# Nanobody substitutions against a GCN5-like N-acetyltransferase

The target is a GCN5-like N-acetyltransferase from an unclassified Actinoplanes.

Target sequence: MTSSEFDSVVDTAFADYLTARVAGGVIRQEDAAADIQQQRKQYLPDGVATEHMLLYIGEADGERIGWIWLALPGGANHPDTAWVYFVVVDDAHRGKGYGRGLMLAAERELVQRGVRRLGLNVFGANETAIRLYERLGYQVVTQQMTKPLIG

Starting nanobody, numbered sequentially along its chain: QVQLQESGGGLVQPGGSLRLSCAASGFTISDYIMGWFRQAPGKEREFVAASNQAAGSTNYADSVKGRFTISTDNAKNTVYLQMNSLNSGDTAVYYCAAISPSYLGMPFISGGIYWGQGTQVTVSS

Folding the sequences together gives this model.
């Protein structure tokens, strides 16, 4: 991933997080630009060259189809497990099996680096992604479940 | 299947009022931060109001405080936005959103925000 490609995709990864923080009252809308810069500094202090972070563009037939962000094991947060921080197939390329391809390519890269576990979080309502991860061999570690009692 | 369906938009004169509704299905609104956003022509989408029932809080953009009120009806699984004292700056497509509270503590979870299709509000002279 080039520095130019990095700048174009990284704000997308933070956009949903920023939206949630504003809606949740953590920050004000007018502070959004400063918040993005602080999040970038926290997670990617050296941009695309940040140690322990792998940022890859997925391509098919010379076209960008999506991208993936992996955090390698290390530090206080992930002592022995790599983590998928972000994975997306671009809207124009969805429904073609590229999500599976991105995940398998990431797994191969991590195996070559000696990584033995890869973790991720997925929302319970995201049935398509859950089915993909189950087919790839991911297992549930924790779940949050609710039931409405009045309704 | 998660769905959000906005309604209640329309044409209104300055100083008038509208009430937007957002009917949710496929999830329980009290488990989410329910919010309203808007996008005017040529501008980026901006935050309007949100309700976090789990935290017992509401949150408003400065530009709408005192004029707009967000509310919920859990029995109908529906979120409302009462808009009073409308002016031309309020003209926009208004979107309902359901935002997982997990984003407040877990920054890297894709697919945690669900958006409605939007409803047009036009304030005309």
């Amino acid at each position: 991933m080039t520095s130019s490609e990095f700048d174009s995709v990284v704000d997308t990864a933070f956009a949903d997080y920023l939206t949630a923080r504003v809606a949740g009252g953590v920050i004000r809308q007018e502070d959004a630009a400063a918040d993005i810069q602080q999040q970038r500094k926290q997670y990617l202090p050296d941009g695309v060259a940040t140690e322990h972070m792998l940022l890859y563009i997925g391509e098919a037939d010379g076209e960008r189809i999506g991208w993936i962000w992996l955090a390698l094991p290390g530090g206080a947060n992930h002592p022995d497990t790599a983590w998928v921080y972000f994975v997306v197939v671009d809207d124009a390329h969805r429904g073609k099996g590229y999500g599976r391809g991105l995940m398998l390519a990431a797994e191969r890269e991590l195996v070559q680096r000696g990584v033995r576990r890869l973790g991720l979080n997925v929302f319970g309502a995201n049935e398509t992604a859950i089915r993909l991860y189950e087919r790839l061999g991911y297992q549930v570690v924790t779940q949050q479940m609710t039931k409405p009692l009045i309704g | 299947q998660v769905q959000l369906q906005e309604s209640g938009g329309g044409l209104v004169q300055p100083g008038g009022s509208l009430r937007l509704s957002c009917a949710a299905s496929g999830f329980t609104i009290s488990d989410y931060i329910m919010g309203w956003f808007r996008q005017a022509p040529g501008k980026e989408r901006e935050f309007v109001a949100a309700s976090n029932q789990a935290a017992g809080s509401t949150n408003y953009a400065d530009s709408v405080k005192g004029r707009f009120t967000i509310s919920t009806d859990n029995a109908k699984n529906t979120v409302y936005l009462q808009m009073n004292s409308l002016n031309s700056g309020d003209t926009a497509v208004y979107y309902c959103a359901a935002i997982s509270p997990s984003y407040l503590g877990m920054p890297f979870i894709s697919g945690g925000i669900y958006w409605g299709q939007g409803t047009q509000v036009t304030v005309s002279s």

Every structure and every effect on binding described here comes from computation, not experiment.

## CDR3 and the target's Tyr17 and Phe123 regions

What does G105Y, in the middle of the binder's CDR3, do? Predicted binding is about the same, so the starting design stays. The new tyrosine rests against target Val26, but the start has no reliably modelled pose to compare it with.

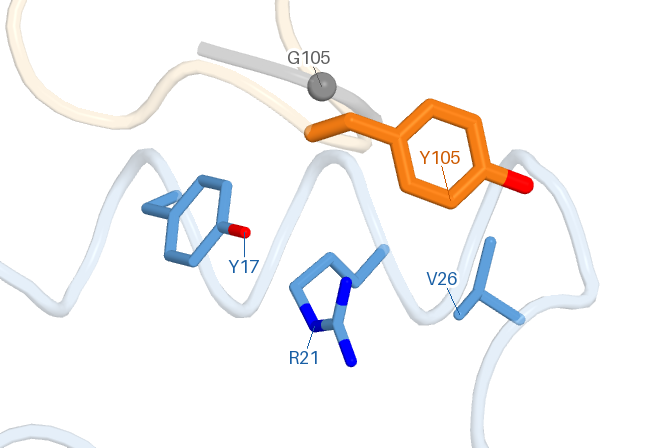
G105Y near target Tyr17, Arg21 and Val26, with the old residue gray, the new one orange and target residues blue. The close-ups each come from a single predicted structure, whose polar contacts are dashed; only those that persist from model to model count as bonds in the text.

How does G112L+I113N, late in CDR3, fare? Predicted affinity falls, and the pair is dropped. One substitution adds bulk and the other makes a hydrophobic position polar, but neither design docks convincingly, so contacts cannot explain the loss.

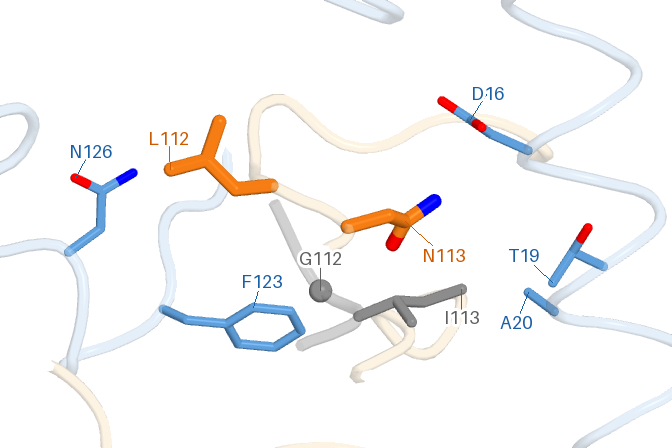
G112L+I113N with target Asp16, Thr19, Ala20, Phe123 and Asn126.

What about S100H+S110Q, also in CDR3? Predicted binding is stronger, making this the best design so far. A defined pose emerges, with binder His100 against target Phe123. Binder Gln110 forms backbone-to-backbone hydrogen bonds with target Asn121 and Phe123, lies against Val122 and Tyr133, and hydrogen-bonds to Tyr133. The larger side chains may reach surfaces that serine cannot, though neither can be credited alone.

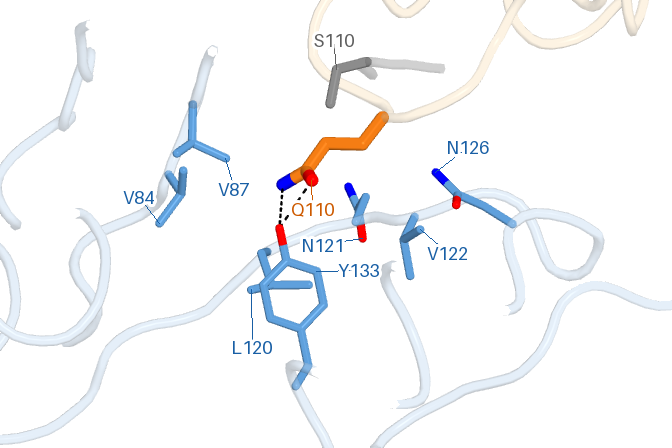
S110Q among target residues including Asn121, Val122 and Tyr133.

With His100 and Gln110 in place, what does G105Y do? It brings a predicted gain and is kept. Binder Gly105 only grazes target Tyr17, while the tyrosine also brushes Arg21 and Val26. Given its earlier neutral result, such light contacts may pay off only once the loop is anchored.

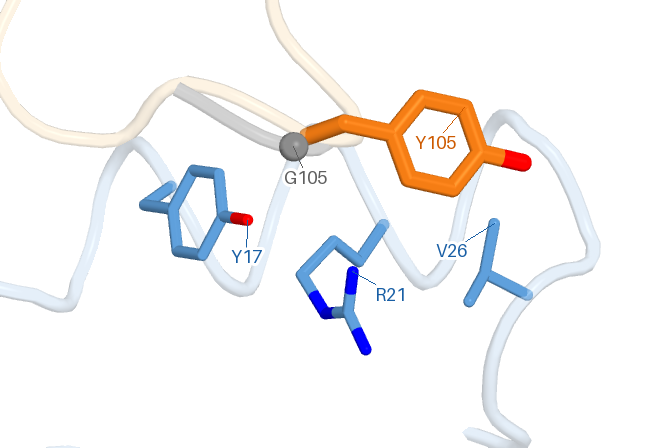
G105Y beside target Tyr17, Arg21 and Val26.

What happens with M106F, one position along? It is predicted to stabilize the complex and is carried forward. Binder Met106 skims target Tyr17 and Gln144, whereas Phe106 hydrogen-bonds to Tyr17 through its backbone. Elsewhere, binder Asp31 gains a hydrogen bond to target Thr146, and binder Gln53 meets target Ile150. The stiffer aromatic side chain may help indirectly, by settling the loop.

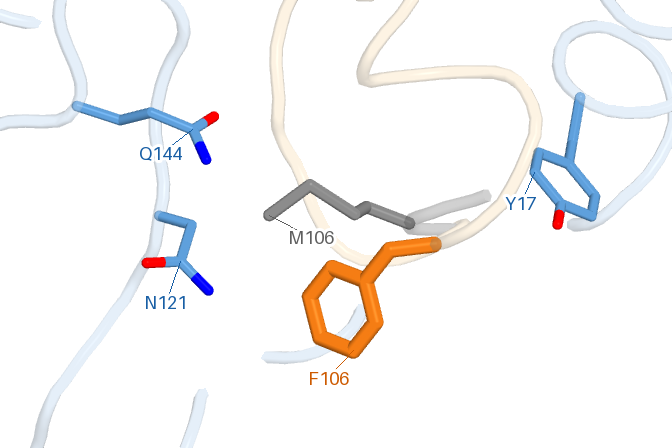
M106F with target Tyr17, Asn121 and Gln144.

How does CDR3 respond to I109P? Predicted affinity falls sharply, so isoleucine stays. Both residues contact target Asn121, Val122 and Phe123, although binder Gln53 loses target Ile150. The contacts explain little here. Proline restricts the backbone and may strain the segment that neighboring Gln110 pairs with the target.

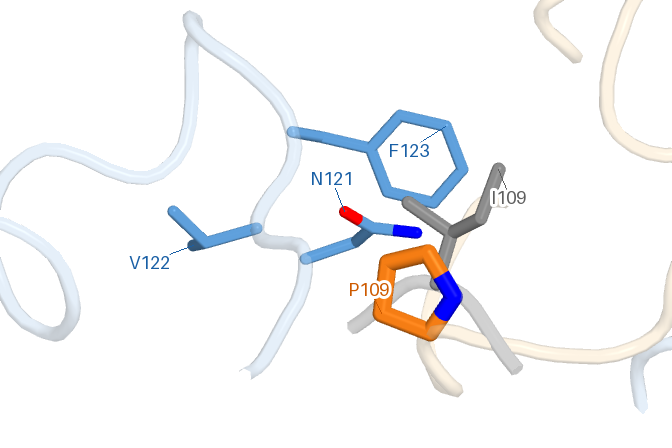
I109P against target Asn121, Val122 and Phe123.

## The target's helix edge and aromatic surfaces

What comes of A50V+L104F, in CDR2 and CDR3? The predicted loss is large, and neither is kept. Binder Ala50 had fitted against target Ala23. Binder Leu104 had nestled among target Ala20, Gly24 and Val26, its backbone hydrogen-bonded to Tyr17 and Arg21. The variant has no dependable pose, perhaps because one or both larger side chains crowd this close approach to the helix.

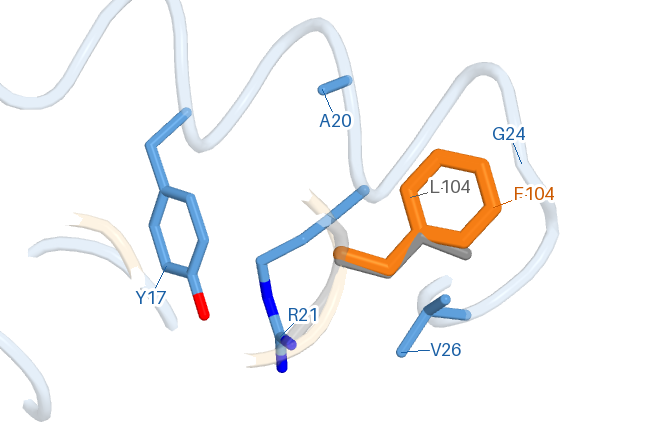
L104F near target Tyr17, Ala20, Arg21, Gly24 and Val26.

How does P107Y affect the CDR3 interface? Predicted binding is much weaker, and proline remains. Binder Pro107 sits against target Phe14, Tyr17 and Tyr43, while tyrosine meets Tyr85 instead. Binder Asp31, Phe37 and Gln53 also lose contacts, suggesting that the nanobody shifts without the compact, loop-shaping proline.

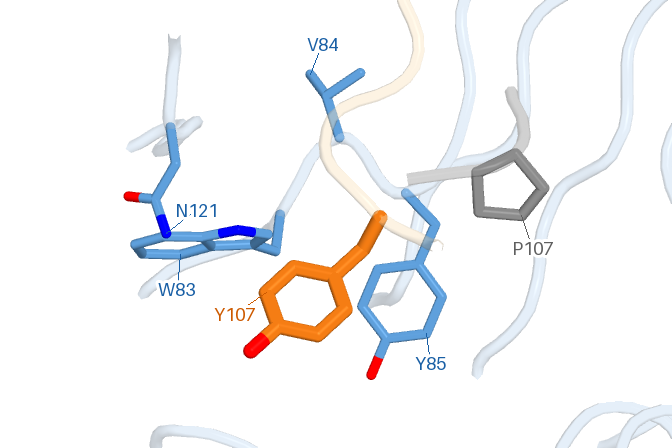
P107Y with target Trp83, Val84, Tyr85 and Asn121, the old binder overlaid on the new pose.

And Q110Y, further along the loop? It is predicted to destabilize the complex greatly and is discarded. Tyrosine preserves the backbone pairing and adds contact with target Val87, but the hydrogen bond to target Tyr133 disappears. So do the links from binder Asp31 to target Thr146 and binder Gln53 to target Ile150. A slender amide appears to suit this site better than a bulky ring.

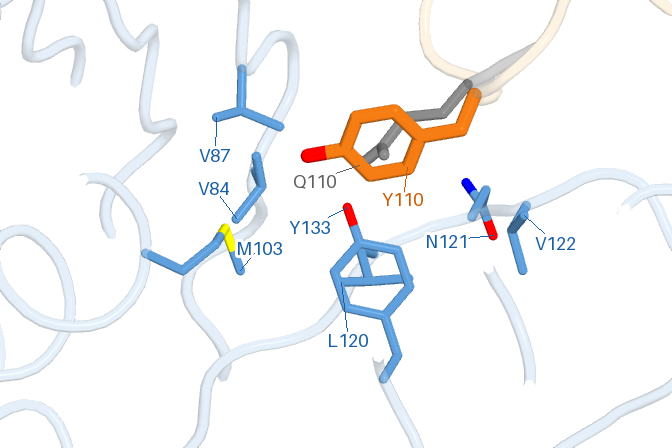
Q110Y among target residues including Val87, Val122 and Tyr133.

What does L104P+F106P+P107Q do to the center of CDR3? Predicted affinity falls steeply, and all three are rejected. The original residues supplied backbone hydrogen bonds to target Tyr17 and Arg21, plus the proline's aromatic contacts, and the variant cannot be placed with confidence. Relocating prolines probably reshapes the loop, though no single substitution can be blamed.

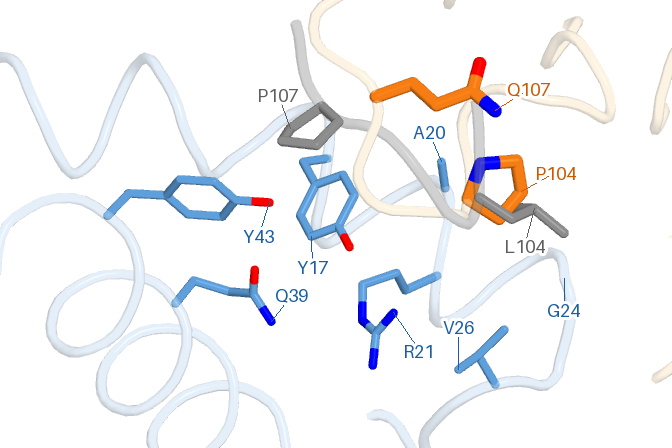
L104P+P107Q with target residues including Tyr17, Arg21, Val26 and Tyr43.

What is the effect of adding a hydroxyl in CDR3 through F108Y? The result is a large predicted loss, so phenylalanine stays. Binder Phe108 lies in a cluster of target Phe14, Tyr43, Trp69, Tyr85 and Phe86, of which tyrosine retains only Tyr85. Binder Phe106 loses its hydrogen bond, and Gln53 its contact. This aromatic pocket seems to lack either room or a partner for the polar group.

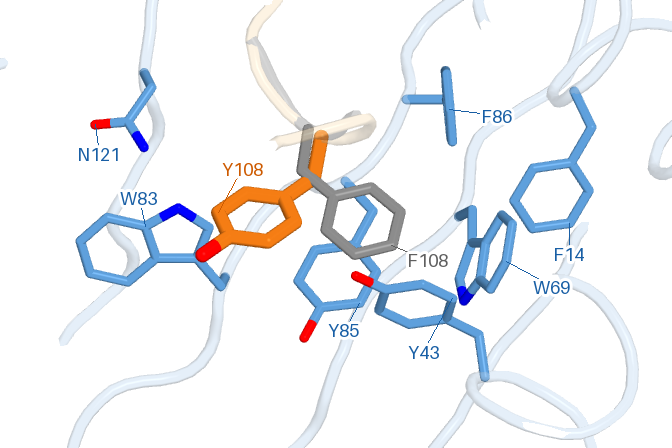
F108Y with target residues including Phe14, Tyr43, Trp69, Tyr85 and Phe86.

## CDR1 and CDR3

How does D31G, in CDR1, compare? Predicted binding is essentially unchanged, and the best design so far keeps aspartate. Binder Asp31 hydrogen-bonds to target Thr146 and leans on Pro148, while glycine only just reaches Pro148. The hydrogen bond apparently adds little, perhaps because water competes for it.

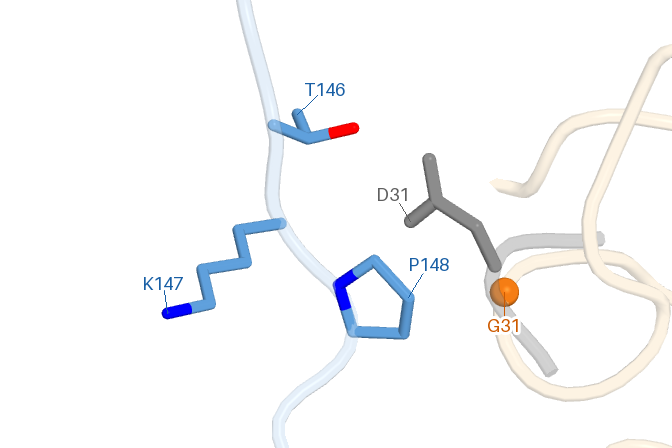
D31G beside target Thr146, Lys147 and Pro148.

What if F108Y is paired with methionine, as F106M+F108Y? Predicted binding is far weaker, and the pair is set aside. Binder Met106 lacks the backbone hydrogen bond to target Tyr17, and binder Tyr108 again keeps only target Tyr85. Binder Asp31 and Gln53 lose contacts too. A more flexible residue nearby does not appear to make room for the hydroxyl.

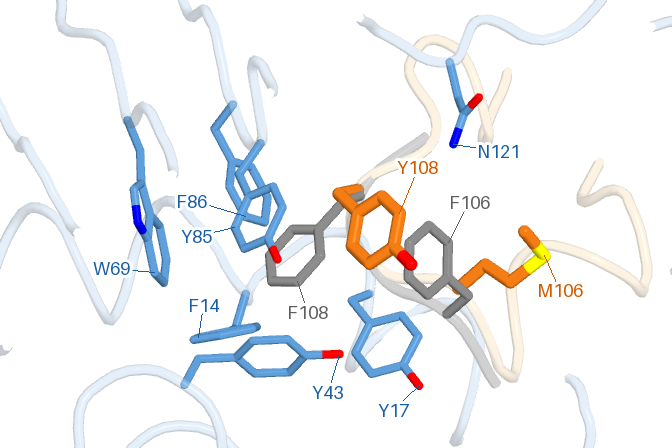
F106M+F108Y with target residues including Tyr17, Trp69, Tyr85 and Phe86.

What follows from I29F+S102D+I109V, spanning CDR1 and CDR3? Predicted affinity rises, and all three enter the best design so far. Binder Ser102 had only glancing contact with target Phe123 and Gln144, whereas Asp102 presses on the first and hydrogen-bonds to the second. Binder Val109 keeps isoleucine's partners, and position 29 has no consistent target contact before or after.

Binder Thr28 gains target Pro148, while Gln53 loses target Ile150 and Ile113 loses target Thr19 and Ala20. A carboxylate accepting a hydrogen bond from glutamine is a plausible source of the gain, but no variant isolates it.

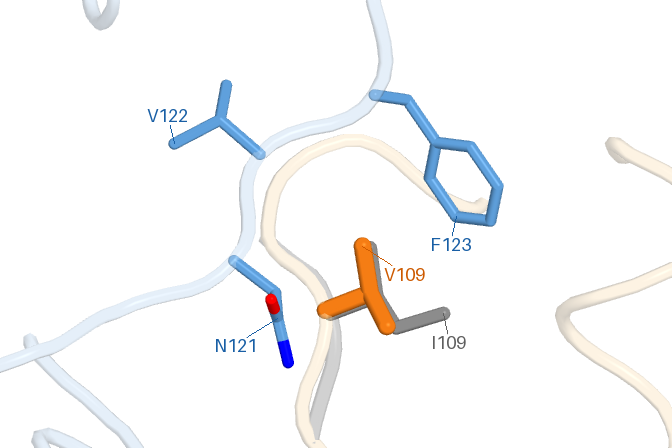
I109V against target Asn121, Val122 and Phe123.

How does I33L+Y103N+P107R, in the same two loops, perform? It is predicted to destabilize the complex severely and is not retained. Binder Leu33 meets target Ala23, where isoleucine grazed Gly24. Binder Arg107 gives up target Phe14 but hydrogen-bonds to Tyr17, Gln39 and Tyr43. Binder Asn103 keeps target Ala20 and Phe123, yet loses tyrosine's contacts with Asp16 and Tyr17, including a hydrogen bond.

Elsewhere, binder Ile113 and Tyr114 gain contacts, but Leu104 loses its backbone hydrogen bonds and Phe37 leaves target Ala23. Binder Asp62 also approaches the like-charged target Glu30. The new polar contacts seemingly cannot offset the disturbed fit.

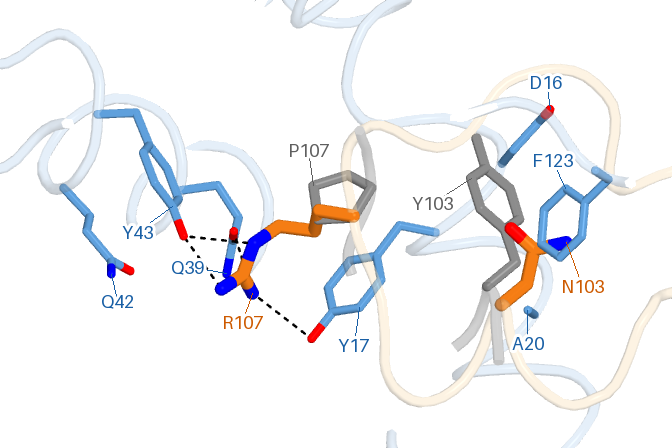
Y103N+P107R with target residues including Asp16, Tyr17, Gln39, Tyr43 and Phe123.

What does L104E+G111L+I113F do in CDR3? It gives a large predicted loss and is dropped. Previously, binder Leu104 occupied its nonpolar patch, Gly111 brushed target Phe123 and Asn126, and Ile113 touched target Asp16. Now no pose is trustworthy. Charge at 104 or added bulk at the other positions could be responsible.

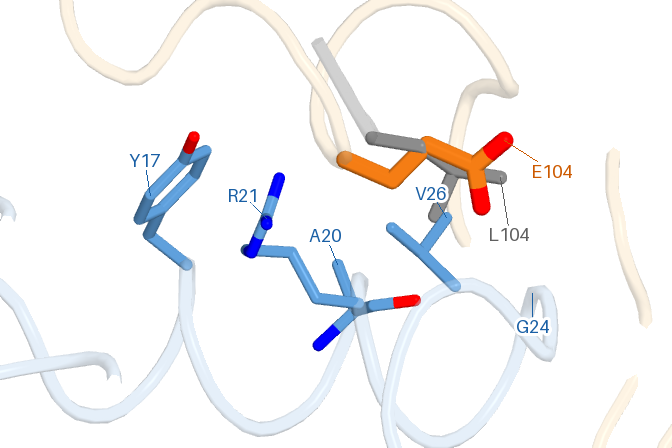
L104E near target Tyr17, Ala20, Arg21, Gly24 and Val26.

## The whole interface

The best design overall carries I29F+S100H+S102D+G105Y+M106F+I109V+S110Q. Its interface is confidently modelled, and its predicted binding is far stronger than the start's.

Final sequence: QVQLQESGGGLVQPGGSLRLSCAASGFTFSDYIMGWFRQAPGKEREFVAASNQAAGSTNYADSVKGRFTISTDNAKNTVYLQMNSLNSGDTAVYYCAAIHPDYLYFPFVQGGIYWGQGTQVTVSS

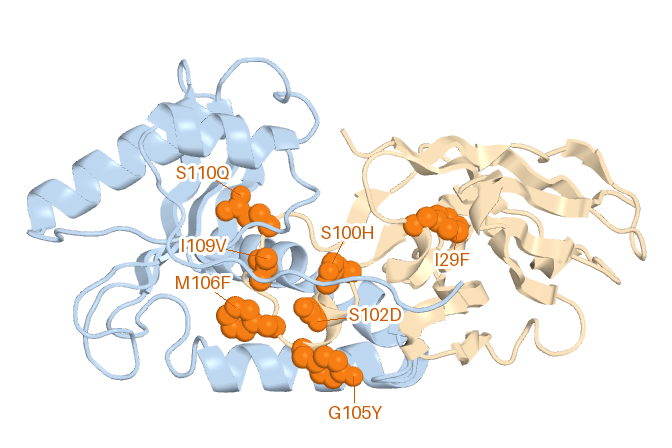
The final complex, with the target pale blue, the binder pale orange and side chains that differ from the start as orange spheres.

What does this target want from a binder? The predictions favor a CDR3 that grips both the target's Tyr17 helix and its Asn121–Phe123 loop. Single substitutions support aromatic residues at binder positions 105 and 106, a compact proline at 107, phenylalanine in the aromatic pocket at 108, and a hydrogen-bonding glutamine at 110. Position 109 suits a branched hydrophobic residue, either isoleucine or valine.

Support for His100, Asp102, Tyr103, a nonpolar Leu104 and a small Ala50 is less direct, since these positions change only in combinations. The side chain of binder Asp31 appears dispensable.

The predictions disfavor proline at 109 and tyrosine at 107, 108 or 110. They also disfavor combinations that put bulk, charge or proline at 104, or that trade the loop's close fit on the helix for new polar contacts.